# Side-chain replacements in a minibinder against OmpR

Our target is the transcriptional regulatory protein OmpR, from Pseudomonadota.

Target sequence: MRAVLRRVDDRRPLAQERPRPLIDFADWHLDVTRRELRSPDNVMIPLSAGEFDLLLVFVEHPQRILTREQLLDLARGHCHDAFDRSIDVQVSRLRRKLESDTKRPAMIRTVRNGGYLFTPSVTRR

Starting minibinder: SIPLFKVEVTLPPLTDEQMYELQDRMVDGVEEVNDDFPGNIEIYQDEEGNPIFKGSVDENNPILVKELIQLYEIFKRATKEILAQ

Co-folded model of the target and the binder:
């Protein structure tokens, strides 16, 4: 009778699988774990750390007006480095990567008194 | 906290489309002056549509003070050019 081979692996009996939060908006694909953004044509779009953290805040709070102070606070919650204080510049840089026309943005709209609105609905997969 | 050199200006109102153009031009301005500019910059529009620039840097850093002044001047020039269109 053959002895049953014991697993050599000393991991816990059940390891939790880490969810792969995939987020879709306006046919864009955001992989939060890999920190990767793909366009609707499935092209990888490079983002700086600040741009990614800002985009993540927007997709977590879609269709809600966020003030500059709220954006800073939420982005600092995701940031592993100090998030810079130039929110308006970072929004404009992010627009250059997401919007077909930055002079007529459809996804990230400016609201008076320093607020921003992320217009797309968001789906998590 | 550190002592700050601060600038602020409010200029005549812009339309939403003009404000988007101004914000886009300011990305070019930051790239020209210092793409990694570490200072605090706010570029927004008040309820009446007036574009506002606010900035602050460590007042004891003359390089950053000069760079902030350059960005402030770019903001004013770009706004006036857009209004003249």
């Amino acid at each position: 009778m053959r002895a049953v081979l014991r697993r050599v692996d000393d991991r816990r009996p059940l390891a939790q699988e880490r969810p792969r939060p995939l987020i879709d908006f306006a046919d864009w694909h955001l992989d939060v774990t890999r920190r990767e953004l793909r366009s609707p044509d499935n092209v990888m779009i490079p983002l700086s750390a600040g741009e990614f953290d800002l985009l993540l805040v927007f997709v977590e709070h879609p269709q809600r007006i966020l003030t500059r102070e709220q954006l800073l606070d939420l982005a600092r919650g995701h940031c592993h480095d100090a998030f810079d204080r130039s929110i308006d510049v970072q929004v404009s840089r992010l627009r250059r990567k997401l919007e077909s026309d930055t002079k007529r943005p459809a996804m990230i709209r400016t609201v008076r008194n320093g607020g921003y609105l992320f217009t797309p609905s968001v789906t998590r997969r | 906290s550190i002592p700050l050199f601060k600038v602020e200006v409010t200029l005549p109102p812009l339309t939403d489309e003009q404000m988007y153009e101004l914000q886009d031009r300011m990305v070019d301005g930051v790239e020209e002056v210092n793409d990694d500019f570490p200072g605090n910059i706010e570029i927004y529009q008040d309820e009446e549509g007036n574009p506002i620039f606010k900035g602050s840097v460590d007042e004891n850093n003359p390089i950053l003070v000069k760079e902030l002044i350059q960005l402030y001047e770019i903001f004013k020039r770009a706004t006036k050019e857009i209004l003249a269109q």

All the structures and outcomes we will discuss are computed, not measured by experiment.

## Step 1: Gln45Phe

The Gln45Phe variant is predicted to bind far worse than the starting design. Gln45, in the binder's second strand, makes a backbone-to-backbone hydrogen bond with the target's Asn113. Phenylalanine could in principle keep that bond, yet the variant cannot be placed reliably on OmpR, and the contacts don't tell us why.

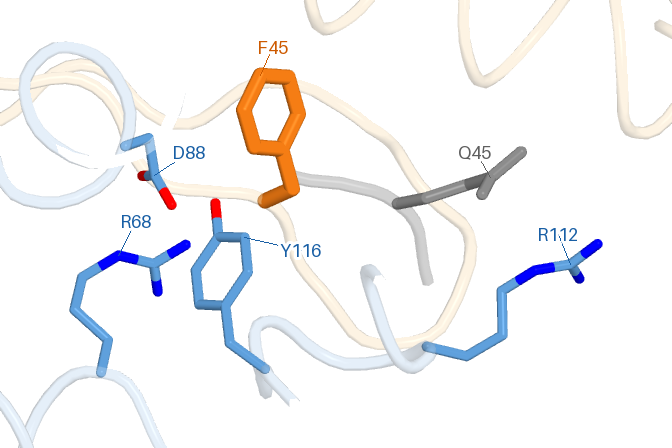
Gln45Phe laid onto the earlier pose, with the old side chain gray, the new one orange, and target residues Arg68, Asp88, Arg112 and Tyr116 blue. These views use one predicted model apiece and draw its polar contacts as dashes; the discussion ignores those that don't recur across predictions.

## Step 2: Asn40Ser

The predicted affinity with Asn40Ser about equals that of the starting design. In the same binder strand, Asn40 only grazes the target's Arg85, while serine rests against it. Trading one small, neutral side chain for another seems to matter little, and we keep asparagine.

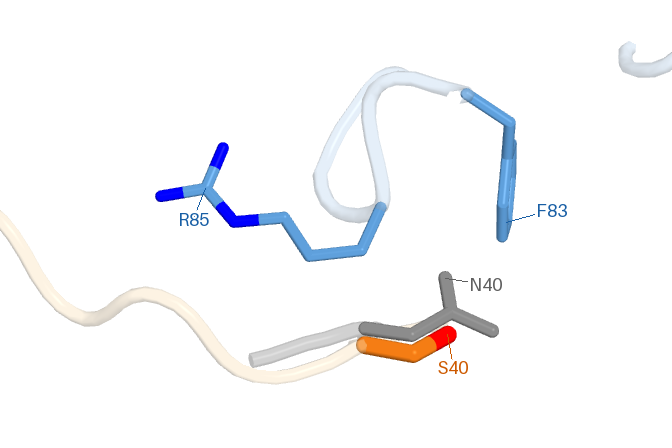
Asn40Ser near target residues Phe83 and Arg85.

## Step 3: Asp35Pro

For Asp35Pro, the predicted binding outlook is positive. Asp35, in a binder loop, holds the target's Arg93 through a salt bridge and a backbone hydrogen bond. Proline keeps the backbone bond, and the binder's Glu31 takes over the salt bridge. With the charge still paired, the gain may come from proline stiffening the loop. This becomes the best design so far.

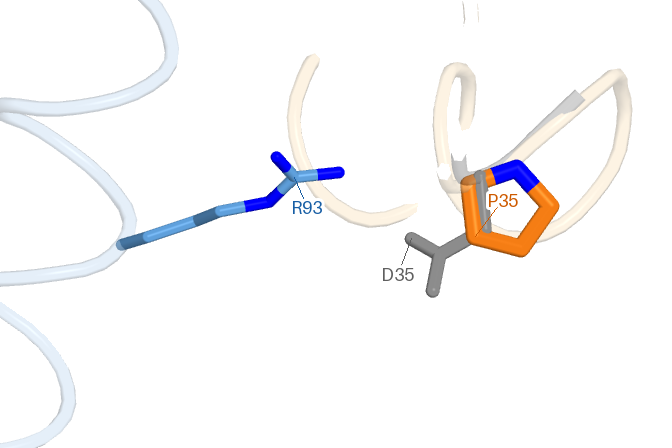
Asp35Pro beside target residue Arg93.

## Step 4: Asn61Asp

The Asn61Asp variant's predicted binding parallels that of the best design so far. Neither side chain in this binder loop makes lasting contact with OmpR, so the added charge has no obvious partner. Elsewhere, the binder's Glu17 stops resting against the target's Arg104, at no evident cost. Asparagine stays.

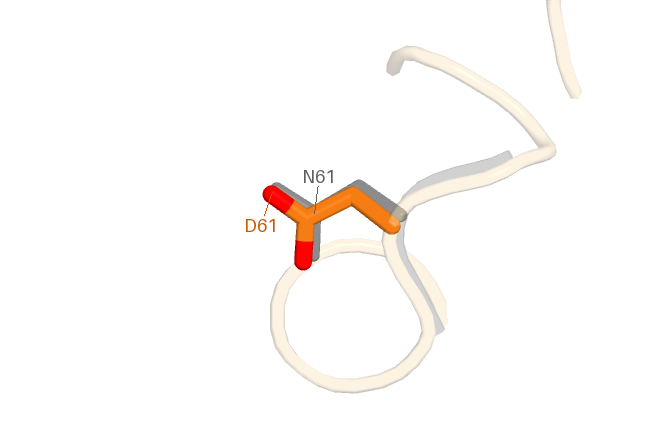
Asn61Asp, with no target residue close enough to be drawn.

## Step 5: Glu42Gln

With Glu42Gln, the computed affinity is about unchanged. Glu42, in the binder's second strand, lies against the target's Arg68 and forms a salt bridge with it. Glutamine stays alongside and offers a hydrogen bond instead, while the binder's Tyr44 loses touch with that arginine. A neutral polar partner appears sufficient, but we keep glutamate.

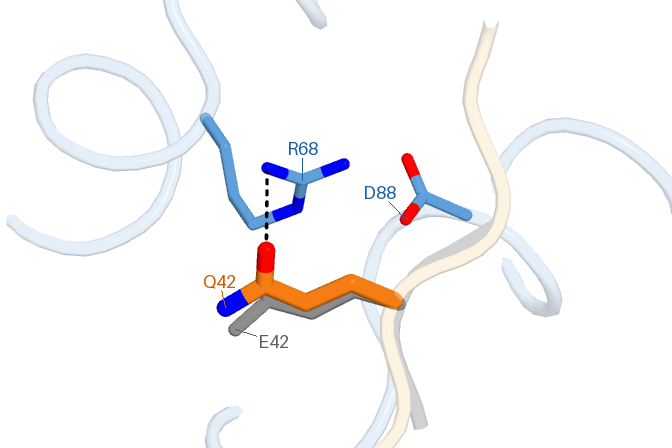
Glu42Gln with target residues Arg68 and Asp88.

## Step 6: Ile43Asp

The predicted outlook for Ile43Asp is strongly negative. Ile43, next along the binder strand, hydrogen-bonds through its backbone to the target's Asp88. With aspartate, no dependable arrangement of the complex emerges. Losing a hydrophobic, β-branched residue, the kind that strands favor, may unsettle the backbone that makes this bond.

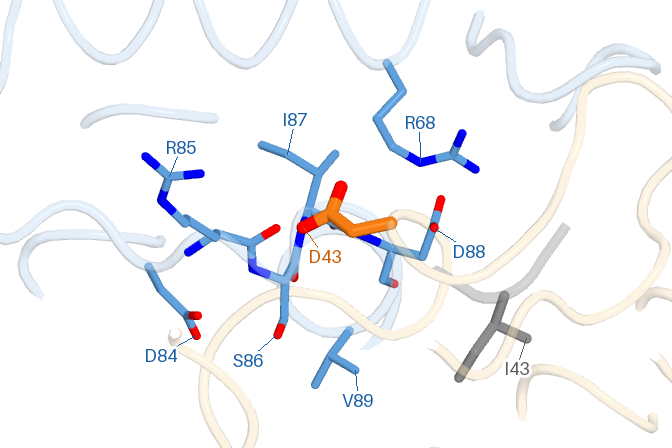
Ile43Asp laid onto the earlier pose, near target residues including Arg68, Ser86, Asp88 and Val89.

## Step 7: Glu17Tyr

The Glu17Tyr variant is expected to bind about as well as the best design so far. Glu17, in the binder's first helix, touches the target's Arg104 and forms a salt bridge with it. Tyrosine gives up the charge but keeps the contact, perhaps because an aromatic ring also suits arginine. We stay with glutamate.

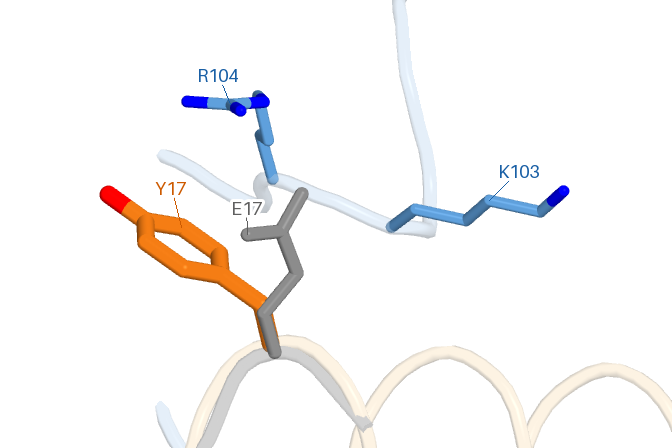
Glu17Tyr beside target residues Lys103 and Arg104.

## Step 8: Gln45Phe

The predicted affinity conferred by Gln45Phe, now on a binder carrying Pro35, exceeds that of the best design so far. Here Gln45 lies against the target's Arg112 and hydrogen-bonds to it. Phenylalanine trades those contacts for one with the target's Thr110, preserving the backbone bond to Asn113. The binder's Met19 and Gln23 also settle against Thr110, and its Tyr20 against the target's Arg109.

The ring plausibly completes a snug patch where the binder's strand and helix meet OmpR. Remember that this same replacement fared far worse in step 1. Only Pro35 distinguishes the two backgrounds, though the contacts don't explain the reversal. We carry both replacements forward.

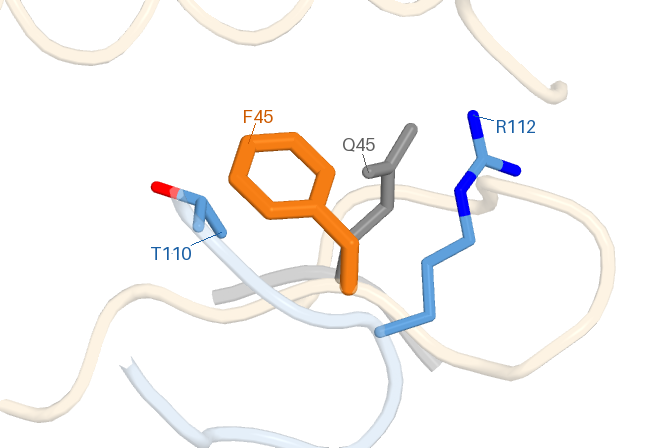
Gln45Phe with target residues Thr110 and Arg112.

## Step 9: Ile43Gln

For Ile43Gln, the computed binding outlook is sharply negative. The binder's Ile43 now rests against the target's Asp88 as well as bonding to it through the backbone. With glutamine, the binder's position on OmpR is uncertain. Since glutamine is neutral, charge repulsion alone is unlikely to explain this position's sensitivity.

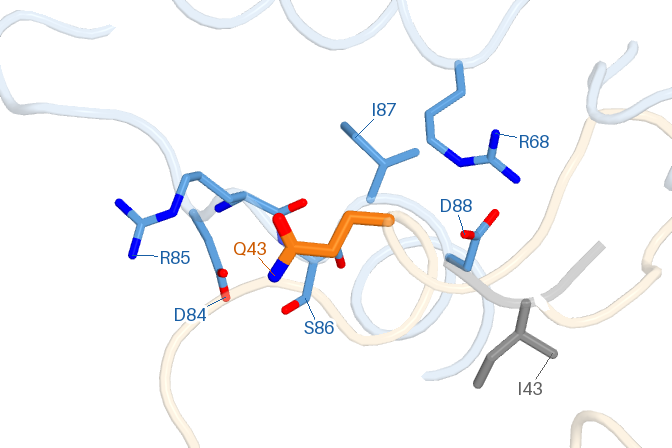
Ile43Gln laid onto the earlier pose, near target residues including Arg68, Ser86 and Asp88.

## Step 10: Ile43Lys

The Ile43Lys variant is predicted to underperform the best design so far by a wide margin. Lysine might seem a natural partner for the target's Asp88, but isoleucine's contacts there give way to no credible complex. Acidic, neutral polar and basic replacements all fare badly, suggesting that the binder needs isoleucine's shape and hydrophobicity.

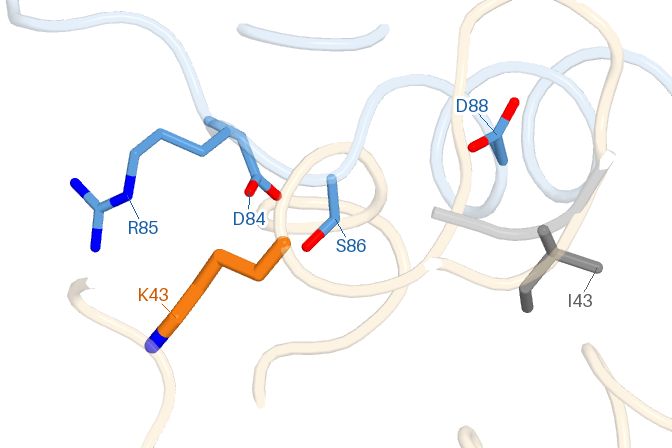
Ile43Lys laid onto the earlier pose, near target residues Asp84, Arg85, Ser86 and Asp88.

## Step 11: Tyr44Arg

The expected affinity with Tyr44Arg roughly equals that of the best design so far. Tyr44, in the binder's second strand, lies against the target's Gly114. Arginine instead meets the target's Arg68, bringing like charges together. The new contact may offset the repulsion, but there is no net gain, and tyrosine remains.

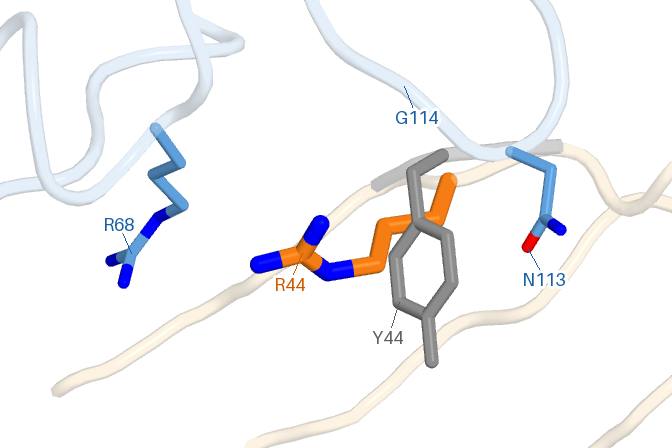
Tyr44Arg with target residues Arg68, Asn113 and Gly114.

## Step 12: Val27Gly

Val27Gly has a very poor predicted binding outlook. Val27, in the binder's first helix, nestles against Ser92, Arg93 and Arg96 on a target helix. With glycine, the binder finds no well-defined placement. Removing the side chain probably leaves a gap, and glycine's flexibility may also weaken the helix.

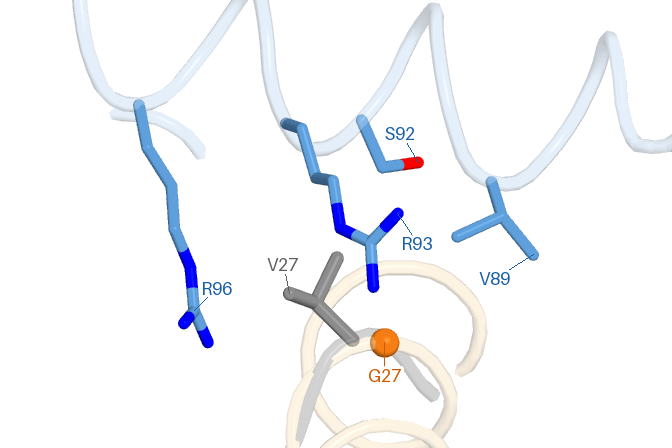
Val27Gly laid onto the earlier pose, facing target residues Val89, Ser92, Arg93 and Arg96.

## Step 13: Asn40Lys

The Asn40Lys variant's predicted binding falls far below that of the best design so far. The binder's Asn40 has no persistent target contact here, and lysine merely brushes the target from Phe83 to Ser86.

The larger changes are in the binder's first helix. Met19 gains contact with the target's Val111 and Arg112, and Tyr20 bonds to its Glu99. But Tyr20 leaves the target's Lys103 and Arg109, and Glu17 loses its salt bridge to Arg104. Since serine was tolerated, lysine's length or charge may be shifting the whole binder.

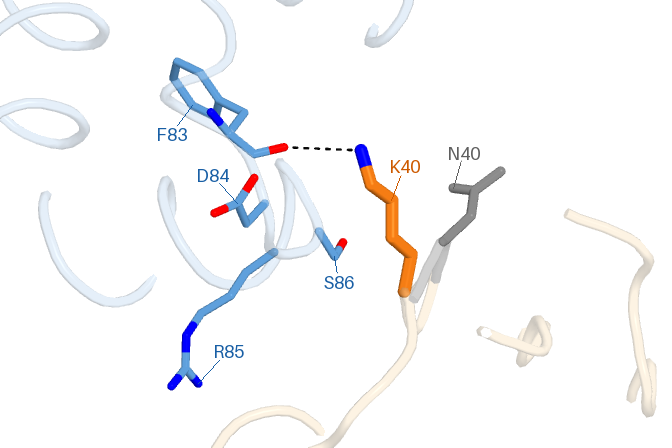
Asn40Lys near target residues Phe83, Asp84, Arg85 and Ser86.

## Step 14: Ile41Gln

The modelled affinity with Ile41Gln trails far behind that of the best design so far. Ile41, in the binder's second strand, fits against the target's Ser86 and Val89. Glutamine makes only a backbone hydrogen bond to Ser86.

The binder's Val27 picks up contact with Val89, but its Glu17, Tyr20 and Glu21 lose their respective holds on the target's Arg104, Arg109 and Lys103. A polar amide is probably a poor substitute for a hydrophobic side chain against valine.

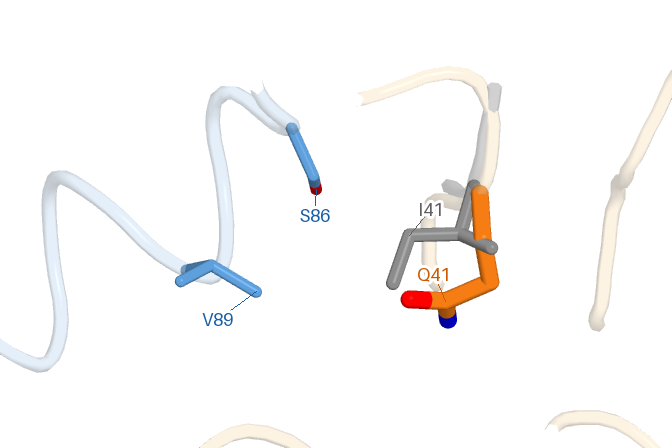
Ile41Gln beside target residues Ser86 and Val89.

## Step 15: Tyr20Arg

For Tyr20Arg, the predicted outlook is neutral. Tyr20, in the binder's first helix, touches the target's Arg95, Lys103, Pro105, Arg109 and Thr110, and hydrogen-bonds to the Thr110 backbone. Arginine stays against Arg95, despite their like charges, and forms a salt bridge with the target's Glu99.

The binder's Asp24 gains contact with the target's Arg96, while its Glu17, Glu21 and Gln23 lose their links to Arg104, Lys103 and Tyr116, respectively. The new salt bridge may compensate for these losses. We keep tyrosine.

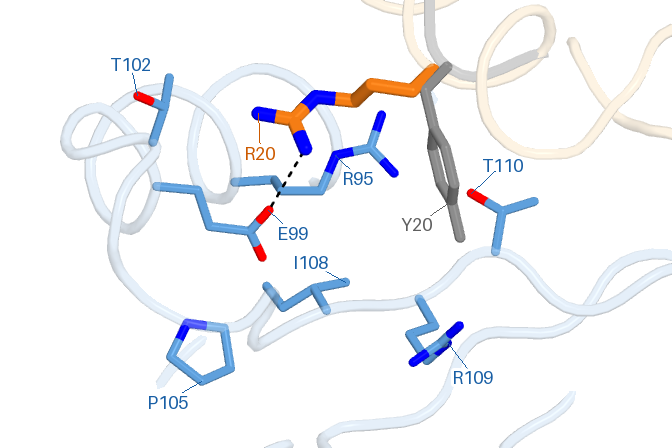
Tyr20Arg among target residues including Arg95, Glu99, Pro105 and Thr110.

## Step 16: Asp24Trp

The Asp24Trp variant is predicted to bind much more weakly than the best design so far. Asp24, in the binder's first helix, holds the target's Arg96 by a salt bridge and a backbone hydrogen bond, and also bonds to its Thr102. Tryptophan yields no trustworthy complex, probably because it removes the charge and crowds a polar site.

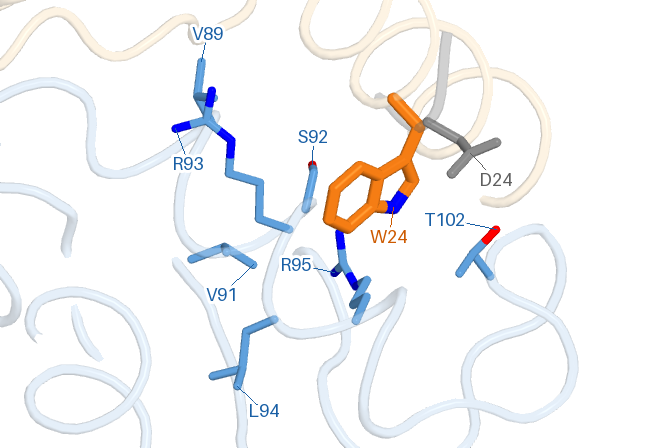
Asp24Trp laid onto the earlier pose, near target residues including Ser92, Arg93, Arg95 and Thr102.

## Step 17: Leu14Gln

The predicted affinity with Leu14Gln is far below that of the best design so far. In this binder loop, leucine and glutamine alike only skim the target's Arg112. Elsewhere, the binder's Val27 gains contact with the target's Val89, but its Gln23 no longer rests against Thr110, Asp24 loses its bond to Thr102, and Glu42 its salt bridge to Arg68. Local contacts don't explain this; perhaps leucine supports the binder's own fold.

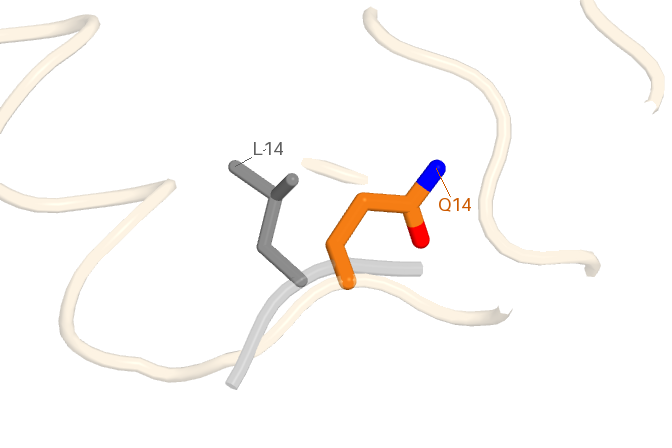
Leu14Gln, with no target residue near enough to be drawn.

## Step 18: Glu31Trp

The computed binding outlook for Glu31Trp is strongly negative. Glu31, in the binder's first helix, has supplied the salt bridge to the target's Arg93 since Pro35 arrived. With tryptophan, no convincing bound arrangement is found. The bulky ring may not fit, and it leaves Arg93 without that acidic partner.

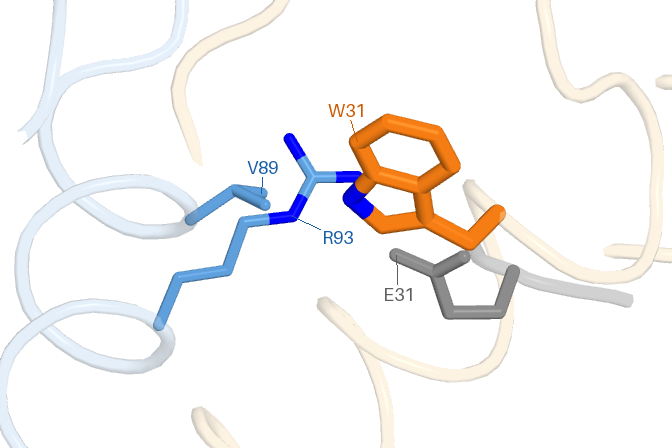
Glu31Trp laid onto the earlier pose, beside target residues Val89 and Arg93.

## What OmpR wants from a binder

The best design overall carries Asp35Pro and Gln45Phe. It is predicted to bind far better than the starting design, with a confidently modelled interface.

Final minibinder: SIPLFKVEVTLPPLTDEQMYELQDRMVDGVEEVNPDFPGNIEIYFDEEGNPIFKGSVDENNPILVKELIQLYEIFKRATKEILAQ

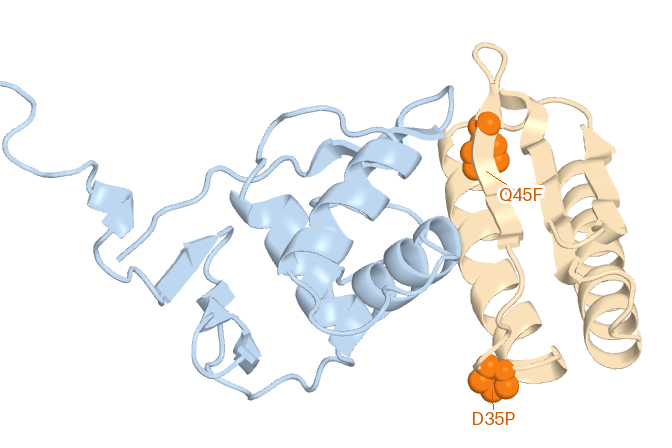
The final complex, with the target pale blue, the binder pale orange, and the side chains that differ from the start as orange spheres.

So what do the predictions favor? Along the binder's first helix, they favor acidic side chains facing the target's arginines, notably Asp24 at Arg96 and Glu31 at Arg93, with a compact hydrophobic Val27 between them. The binder's Asp16, Asp28 and Gln23 add salt bridges and hydrogen bonds, though their importance is untested. In the following loop, proline is preferred to aspartate at position 35.

Along the binder's second strand, the predictions favor branched, hydrophobic residues at 41 and 43, near the target's Val89 and Asp88, with backbone hydrogen bonds to Asp88 and Asn113. Phenylalanine at 45 suits the target's Thr110, but only with Pro35 present. Binder positions 17, 20, 42, 44 and 61 each accept the alternative tried without a predicted gain.

Finally, the predictions advise against tryptophan at binder positions 24 and 31, glycine at 27, and polar replacements at 41 and 43. Even at the margins of the interface, they favor keeping leucine at 14 and a small, neutral residue at 40.